The target is large ribosomal subunit protein bL17 from Flavobacteriales.

Target sequence: MRHRKKNNNLGVISSHRKSMLSNMASSLIKRKRIMTTLAKAKALRKYIEPLLTKSKKNTIHSRRIIFQYLNDKQSVLELFENISSKIYNRPGGYTRIIKTGFRVGDSSETAMIELVDYNKCLGF

Starting antibody Fv, numbered sequentially along each chain: VH: QVQLVQSGAEVKKPGSSVKVSCKASGGSFSNADISWVRQAPGQGLEYLGEVQLKRGLINYNKKFKGRVTITADKSTSTAYMELSSLRSEDTAVYYCARNADSDDYTVSDFAYWGQGTMVTVSS VL: DVVMTQSPLSLPVTLGQPASISCRSSQSLLDEKGNTLLNWFQQRPGQSPRRLIYKVSNRASGVPDRFSGSGSGTDFTLKISRVEAEDVGVYYCMQSELYPFTFGQGTKLEIK

Nothing here is measured in a laboratory: every structure and every outcome is a computed prediction.

Does changing light tyrosine 99 to leucine weaken binding?

Yes, it is predicted to. In the starting design, light Tyr99 of CDR-L3 makes a backbone-to-backbone hydrogen bond with target Asn58 and rests against target Asn58, Thr59, Ile60 and Arg63, where a loop runs into a helix. With leucine, the antibody cannot be placed reliably on the target. Leucine offers the same backbone and is hydrophobic, so the loss probably reflects the missing ring or its hydroxyl. The starting design remains the incumbent, the best design so far.

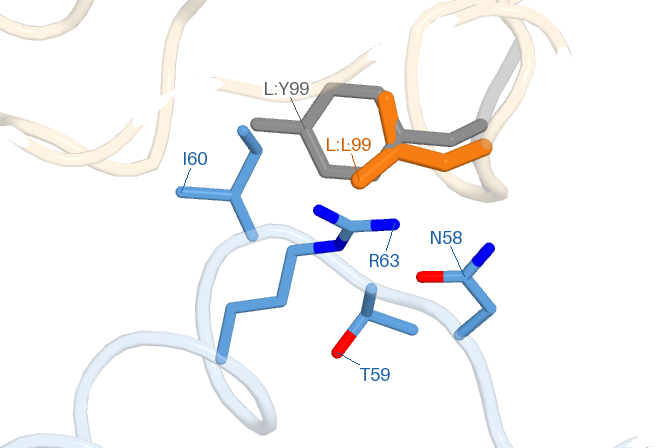
Light tyrosine 99 to leucine, with the old side chain in gray, the new one in orange, and target Asn58, Thr59, Ile60 and Arg63 in blue. In every panel, a dashed line is a polar contact in that particular model; the description keeps to bonds found in a majority of the models.

Would you keep or drop a variant with heavy isoleucine 58 to tyrosine and heavy asparagine 59 to leucine?

Drop it; predicted binding suffers badly. Both original CDR-H2 residues meet target Arg63, heavy Ile58 through a backbone hydrogen bond and heavy Asn59 by lying against it. The variant has no trustworthy bound arrangement. A bulky ring at 58 or the loss of a polar amide beside the arginine could be responsible, but this step cannot separate them.

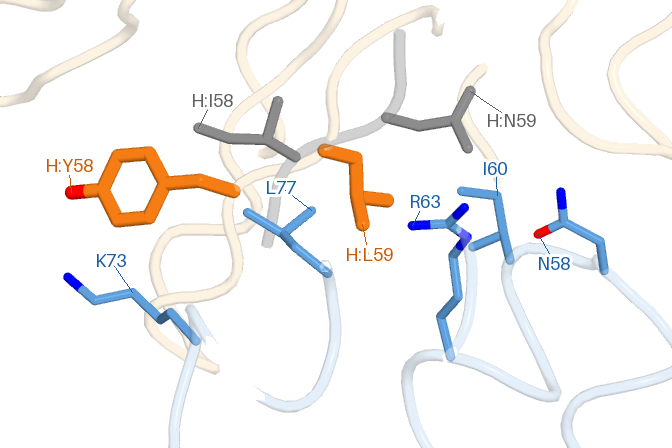
Heavy isoleucine 58 to tyrosine and asparagine 59 to leucine, with target Asn58, Ile60, Arg63, Lys73 and Leu77.

Suppose heavy lysine 54 to serine and heavy aspartate 104 to tyrosine are both present. Does the antibody become a poorer binder?

Yes, a much poorer one in the prediction, and the incumbent stays. Neither heavy Lys54 in CDR-H2 nor heavy Asp104 in CDR-H3 touches the target consistently, and the variant's placement is uncertain, so the contacts do not explain the loss. An effect on loop shape is one possibility.

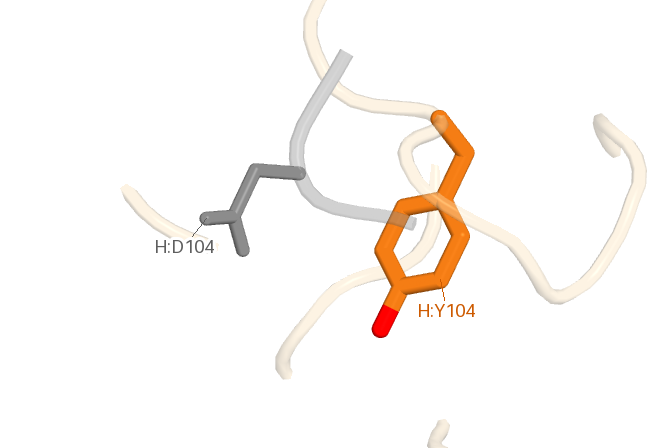
Heavy aspartate 104 to tyrosine, laid onto the incumbent's pose, with no target residue near enough to draw.

Does heavy isoleucine 58 to tryptophan, together with heavy asparagine 59 to phenylalanine, represent an improvement in binding?

No, it is a predicted regression, and the pair is discarded. The incumbent's contacts with target Arg63 give way to a complex too uncertain to interpret. Both pairs tried here enlarge residue 58 and remove the amide at 59, which suggests that at least one of those changes suits this site poorly.

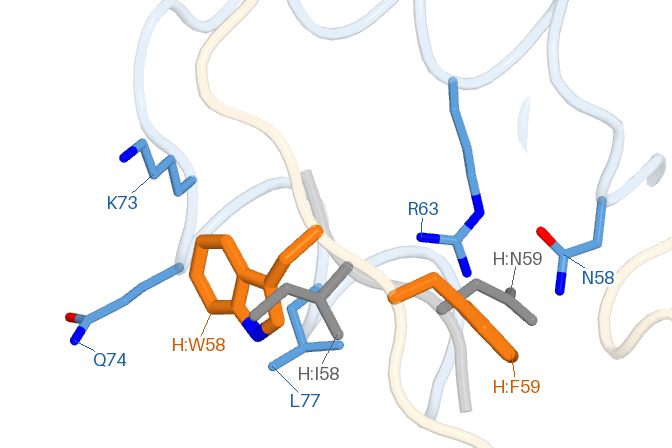
Heavy isoleucine 58 to tryptophan and asparagine 59 to phenylalanine, with target Asn58, Arg63, Lys73, Gln74 and Leu77.

Do heavy arginine 55 to proline and light phenylalanine 101 to histidine together weaken binding?

No, predicted binding looks about the same. Heavy Arg55 in CDR-H2 leans on target Phe67 but holds its positive charge near target Arg64. Proline keeps the Phe67 contact without that charge. In CDR-L3, light Phe101 meets target Ile60, whereas histidine finds no lasting partner. Relief of repulsion may offset lost hydrophobic contact, or neither change may matter much. The incumbent is retained.

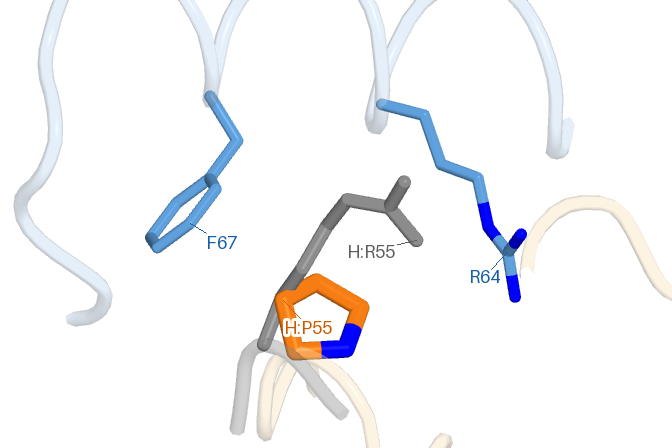
Heavy arginine 55 to proline, with target Arg64 and Phe67.

Would you keep or drop the variant with light tyrosine 99 to glutamine?

Drop it; computed binding falls sharply. Tyrosine lies along target Asn58, Thr59, Ile60 and Arg63, while the glutamine variant settles into no dependable position. Glutamine can form hydrogen bonds, but a flexible polar chain seems a poor replacement for a broad, rigid ring.

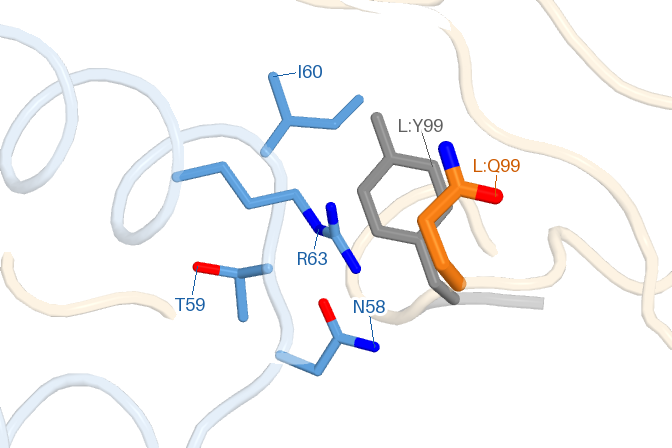
Light tyrosine 99 to glutamine, with target Asn58, Thr59, Ile60 and Arg63.

Suppose the design carries heavy isoleucine 58 to leucine and heavy tyrosine 105 to proline. Does it become a poorer binder?

No, it is predicted to be a better one. Heavy Leu58 preserves the backbone hydrogen bond to target Arg63 and adds hydrophobic contact with target Leu77, perhaps because its branch sits farther from the backbone. In CDR-H3, heavy Tyr105 has no regular partner, but Pro105 makes a backbone hydrogen bond to target Arg64. Proline may stiffen the loop with its carbonyl facing the arginine. Either substitution could supply the gain, and both pass into the new incumbent.

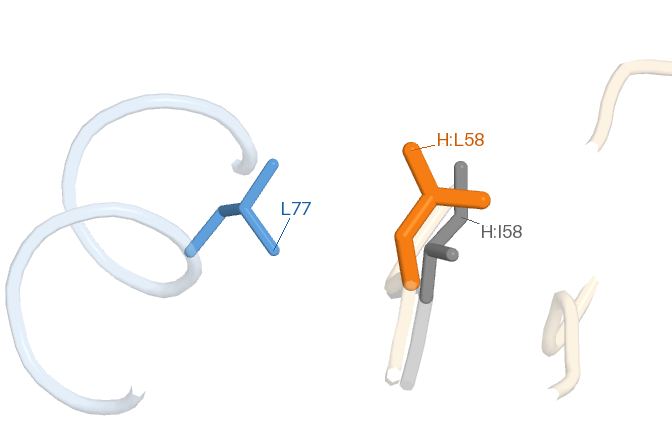
Heavy isoleucine 58 to leucine, with target Leu77.

Is heavy leucine 57 to lysine, combined with light tyrosine 99 to arginine, an improvement in binding?

No, the prediction is a large regression, and neither is kept. Heavy Leu57 in CDR-H2 nestles against target Phe67, Lys73 and Val76, while light Tyr99 covers the patch around target Ile60 and Arg63. No credible complex emerges for the variant. Each substitution puts a positive charge near a basic target residue, so repulsion and lost packing are plausible causes, though this step cannot apportion the blame.

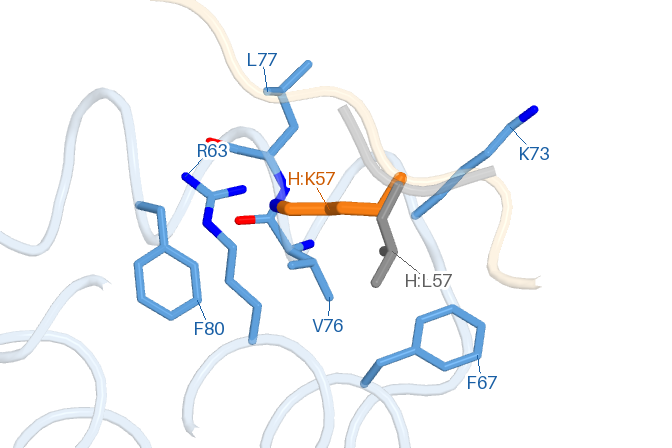
Heavy leucine 57 to lysine, laid onto the incumbent's pose, with target Arg63, Phe67, Lys73, Val76, Leu77 and Phe80.

Does changing light leucine 30 to valine weaken binding?

No, it strengthens predicted binding, and the variant becomes the incumbent. Light Leu30 in CDR-L1 has no sustained contact with the target, and valine only grazes target Lys57. The clearer change is in CDR-L3, where light Glu97 gains a salt bridge to that same lysine. The smaller side chain may act indirectly, letting the neighboring loops settle so that the charges meet.

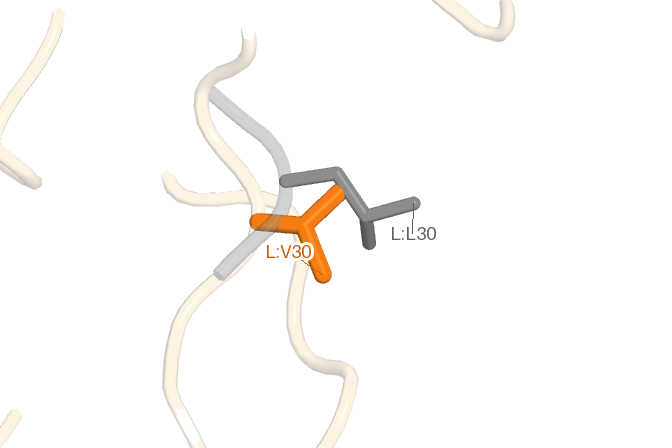
Light leucine 30 to valine, with no target residue near enough to draw.

Would you keep light tyrosine 99 to asparagine, or drop it?

Drop it; binding is expected to suffer greatly. In place of tyrosine's backbone bond to target Asn58 and its packing on the adjoining residues, there is no well-defined interface. Asparagine is short and polar, and probably cannot cover the surface that the ring does.

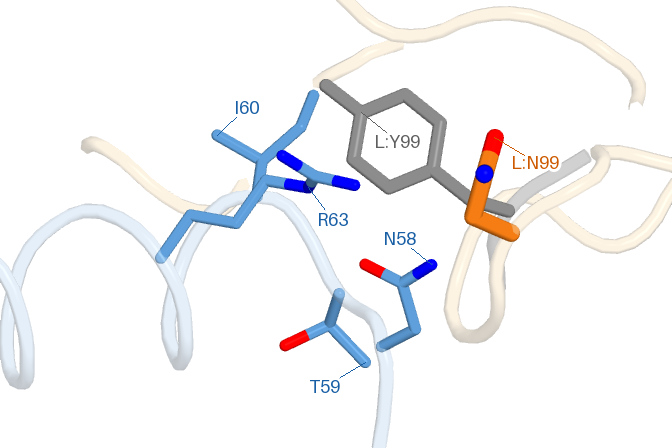
Light tyrosine 99 to asparagine, with target Asn58, Thr59, Ile60 and Arg63.

Suppose heavy leucine 57 to phenylalanine comes with heavy leucine 58 to isoleucine. Is the result a poorer binder?

Yes, a far poorer one by computation, so both leucines stay. In the incumbent, heavy Leu57 fits against target Phe67, Lys73 and Val76, and heavy Leu58 engages target Arg63 and Leu77. The variant cannot be positioned with confidence. Since the starting design forms an interface with isoleucine at 58, one suspicion is that phenylalanine is too bulky at 57. However, the reversion may also cost the Leu77 contact, and neither change is tested alone.

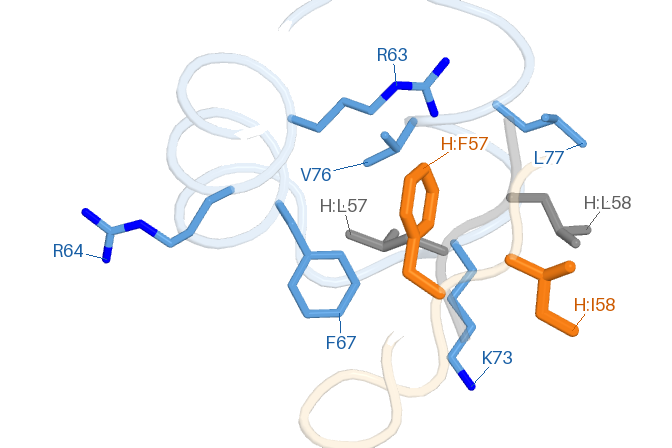
Heavy leucine 57 to phenylalanine and leucine 58 to isoleucine, with target Arg63, Arg64, Phe67, Lys73, Val76 and Leu77.

Does light tyrosine 99 to arginine, on its own, represent an improvement in binding?

No, it is a severe predicted regression and is rejected. Tyrosine's fit against the target loop and helix is replaced by no convincing arrangement. Arginine lacks the aromatic ring and may also be repelled by target Arg63. This substitution could account for the earlier loss when it accompanies heavy Lys57, so the effect of that lysine remains unknown.

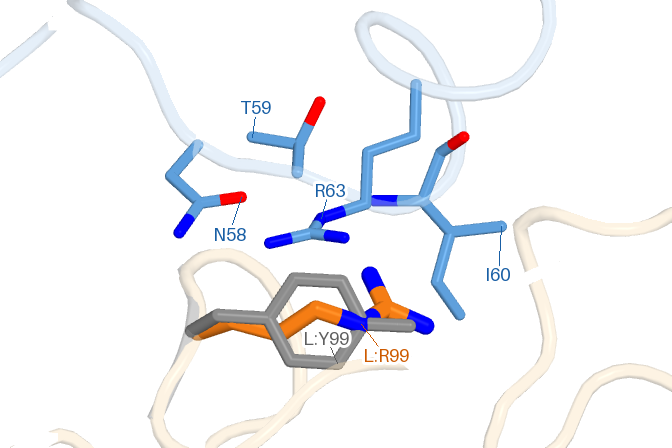
Light tyrosine 99 to arginine, laid onto the incumbent's pose, with target Asn58, Thr59, Ile60 and Arg63.

Does changing light tyrosine 99 to aspartate weaken binding?

Yes, modelled binding is much weaker, and tyrosine stays. A negative charge might seem suited to nearby target Arg63, yet the variant yields no reliable contacts to replace those of the ring. With aliphatic, polar, positive and negative replacements all losing, the likeliest common cause is the absence of tyrosine's broad packing surface.

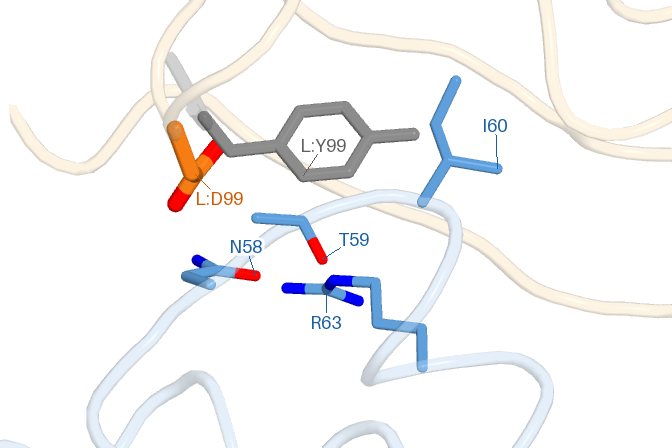
Light tyrosine 99 to aspartate, laid onto the incumbent's pose, with target Asn58, Thr59, Ile60 and Arg63.

Would you keep or drop a variant with heavy aspartate 33 to threonine and light leucine 98 to histidine?

Drop it; predicted binding suffers. In the incumbent, heavy Asp33 of CDR-H1 forms a salt bridge with target Arg64, whereas neutral threonine holds no persistent contact. Light Leu98 of CDR-L3 rests on target Lys57, while histidine merely brushes target Asn58 and Thr59. Heavy Asp104 picks up a salt bridge to Arg64, apparently without making up the difference. Either substitution, or both, may cause the decline.

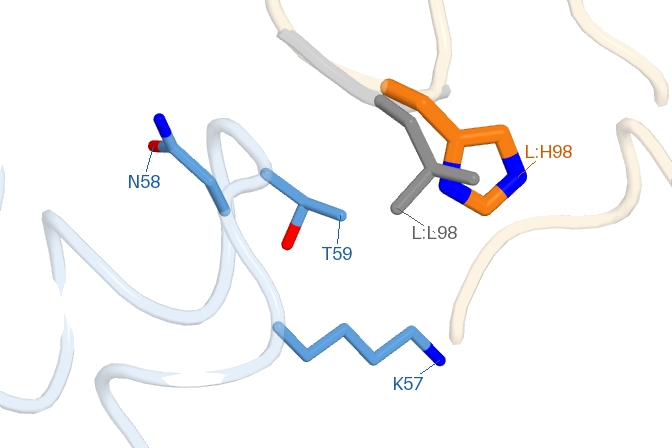
Light leucine 98 to histidine, with target Lys57, Asn58 and Thr59.

Suppose heavy aspartate 109 to isoleucine is present. Does the antibody become a poorer binder?

No, a better one according to the prediction, and it becomes the incumbent. Neither side chain at this CDR-H3 position keeps in touch with the target. Elsewhere, heavy Asp103 gains a salt bridge and a backbone hydrogen bond to target Arg64, and heavy Arg55 now lies against that arginine too. The effect is presumably indirect, perhaps a shift in the loop that presents Asp103 more favorably.

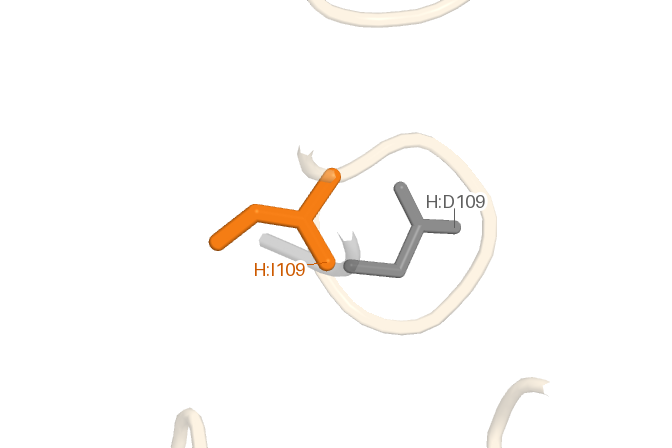
Heavy aspartate 109 to isoleucine, with no target residue near enough to draw.

Which design comes out best overall?

It combines heavy isoleucine 58 to leucine, heavy tyrosine 105 to proline, heavy aspartate 109 to isoleucine and light leucine 30 to valine. Its interface is modelled with confidence, and its predicted binding is far better than that of the starting design.

Its sequence: VH: QVQLVQSGAEVKKPGSSVKVSCKASGGSFSNADISWVRQAPGQGLEYLGEVQLKRGLLNYNKKFKGRVTITADKSTSTAYMELSSLRSEDTAVYYCARNADSDDPTVSIFAYWGQGTMVTVSS VL: DVVMTQSPLSLPVTLGQPASISCRSSQSLVDEKGNTLLNWFQQRPGQSPRRLIYKVSNRASGVPDRFSGSGSGTDFTLKISRVEAEDVGVYYCMQSELYPFTFGQGTKLEIK

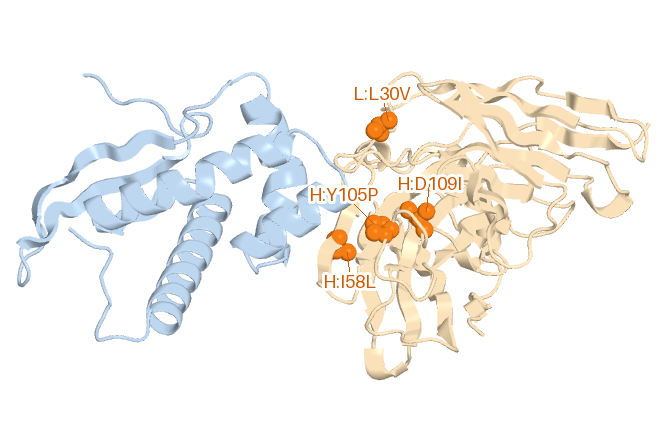
The whole final complex, with the target in pale blue, the antibody in pale orange, and side chains that differ from the start as orange spheres.

What does this target want from a binder?

Most clearly, the predictions favor tyrosine at light 99, spread across target Asn58, Thr59, Ile60 and Arg63, although other aromatic residues are untested there. They also favor leucines at heavy 57 and 58 against the patch around target Phe67, Val76 and Leu77, with polar heavy Asn59 hydrogen bonding to target Arg63. The evidence for these heavy positions comes only from paired substitutions.

The favored design meets the target's positive charges with acidic side chains and adjacent packing. Heavy Asp33 and Asp103 pair with target Arg64, while heavy Pro105 now rests against that arginine and target Ile60. Light Glu97 pairs with target Lys57, with light Leu98 alongside. Light Val30 and heavy Ile109 appear to encourage such pairings indirectly, so positions with little or no contact deserve attention too.

The predictions argue against replacing light Tyr99 with aliphatic, amide or charged residues, and against combining a large aromatic at heavy 58 with a hydrophobic residue at heavy 59. They also warn against assuming that loop residues without contacts, such as the pair of heavy Lys54 and Asp104, are free to change.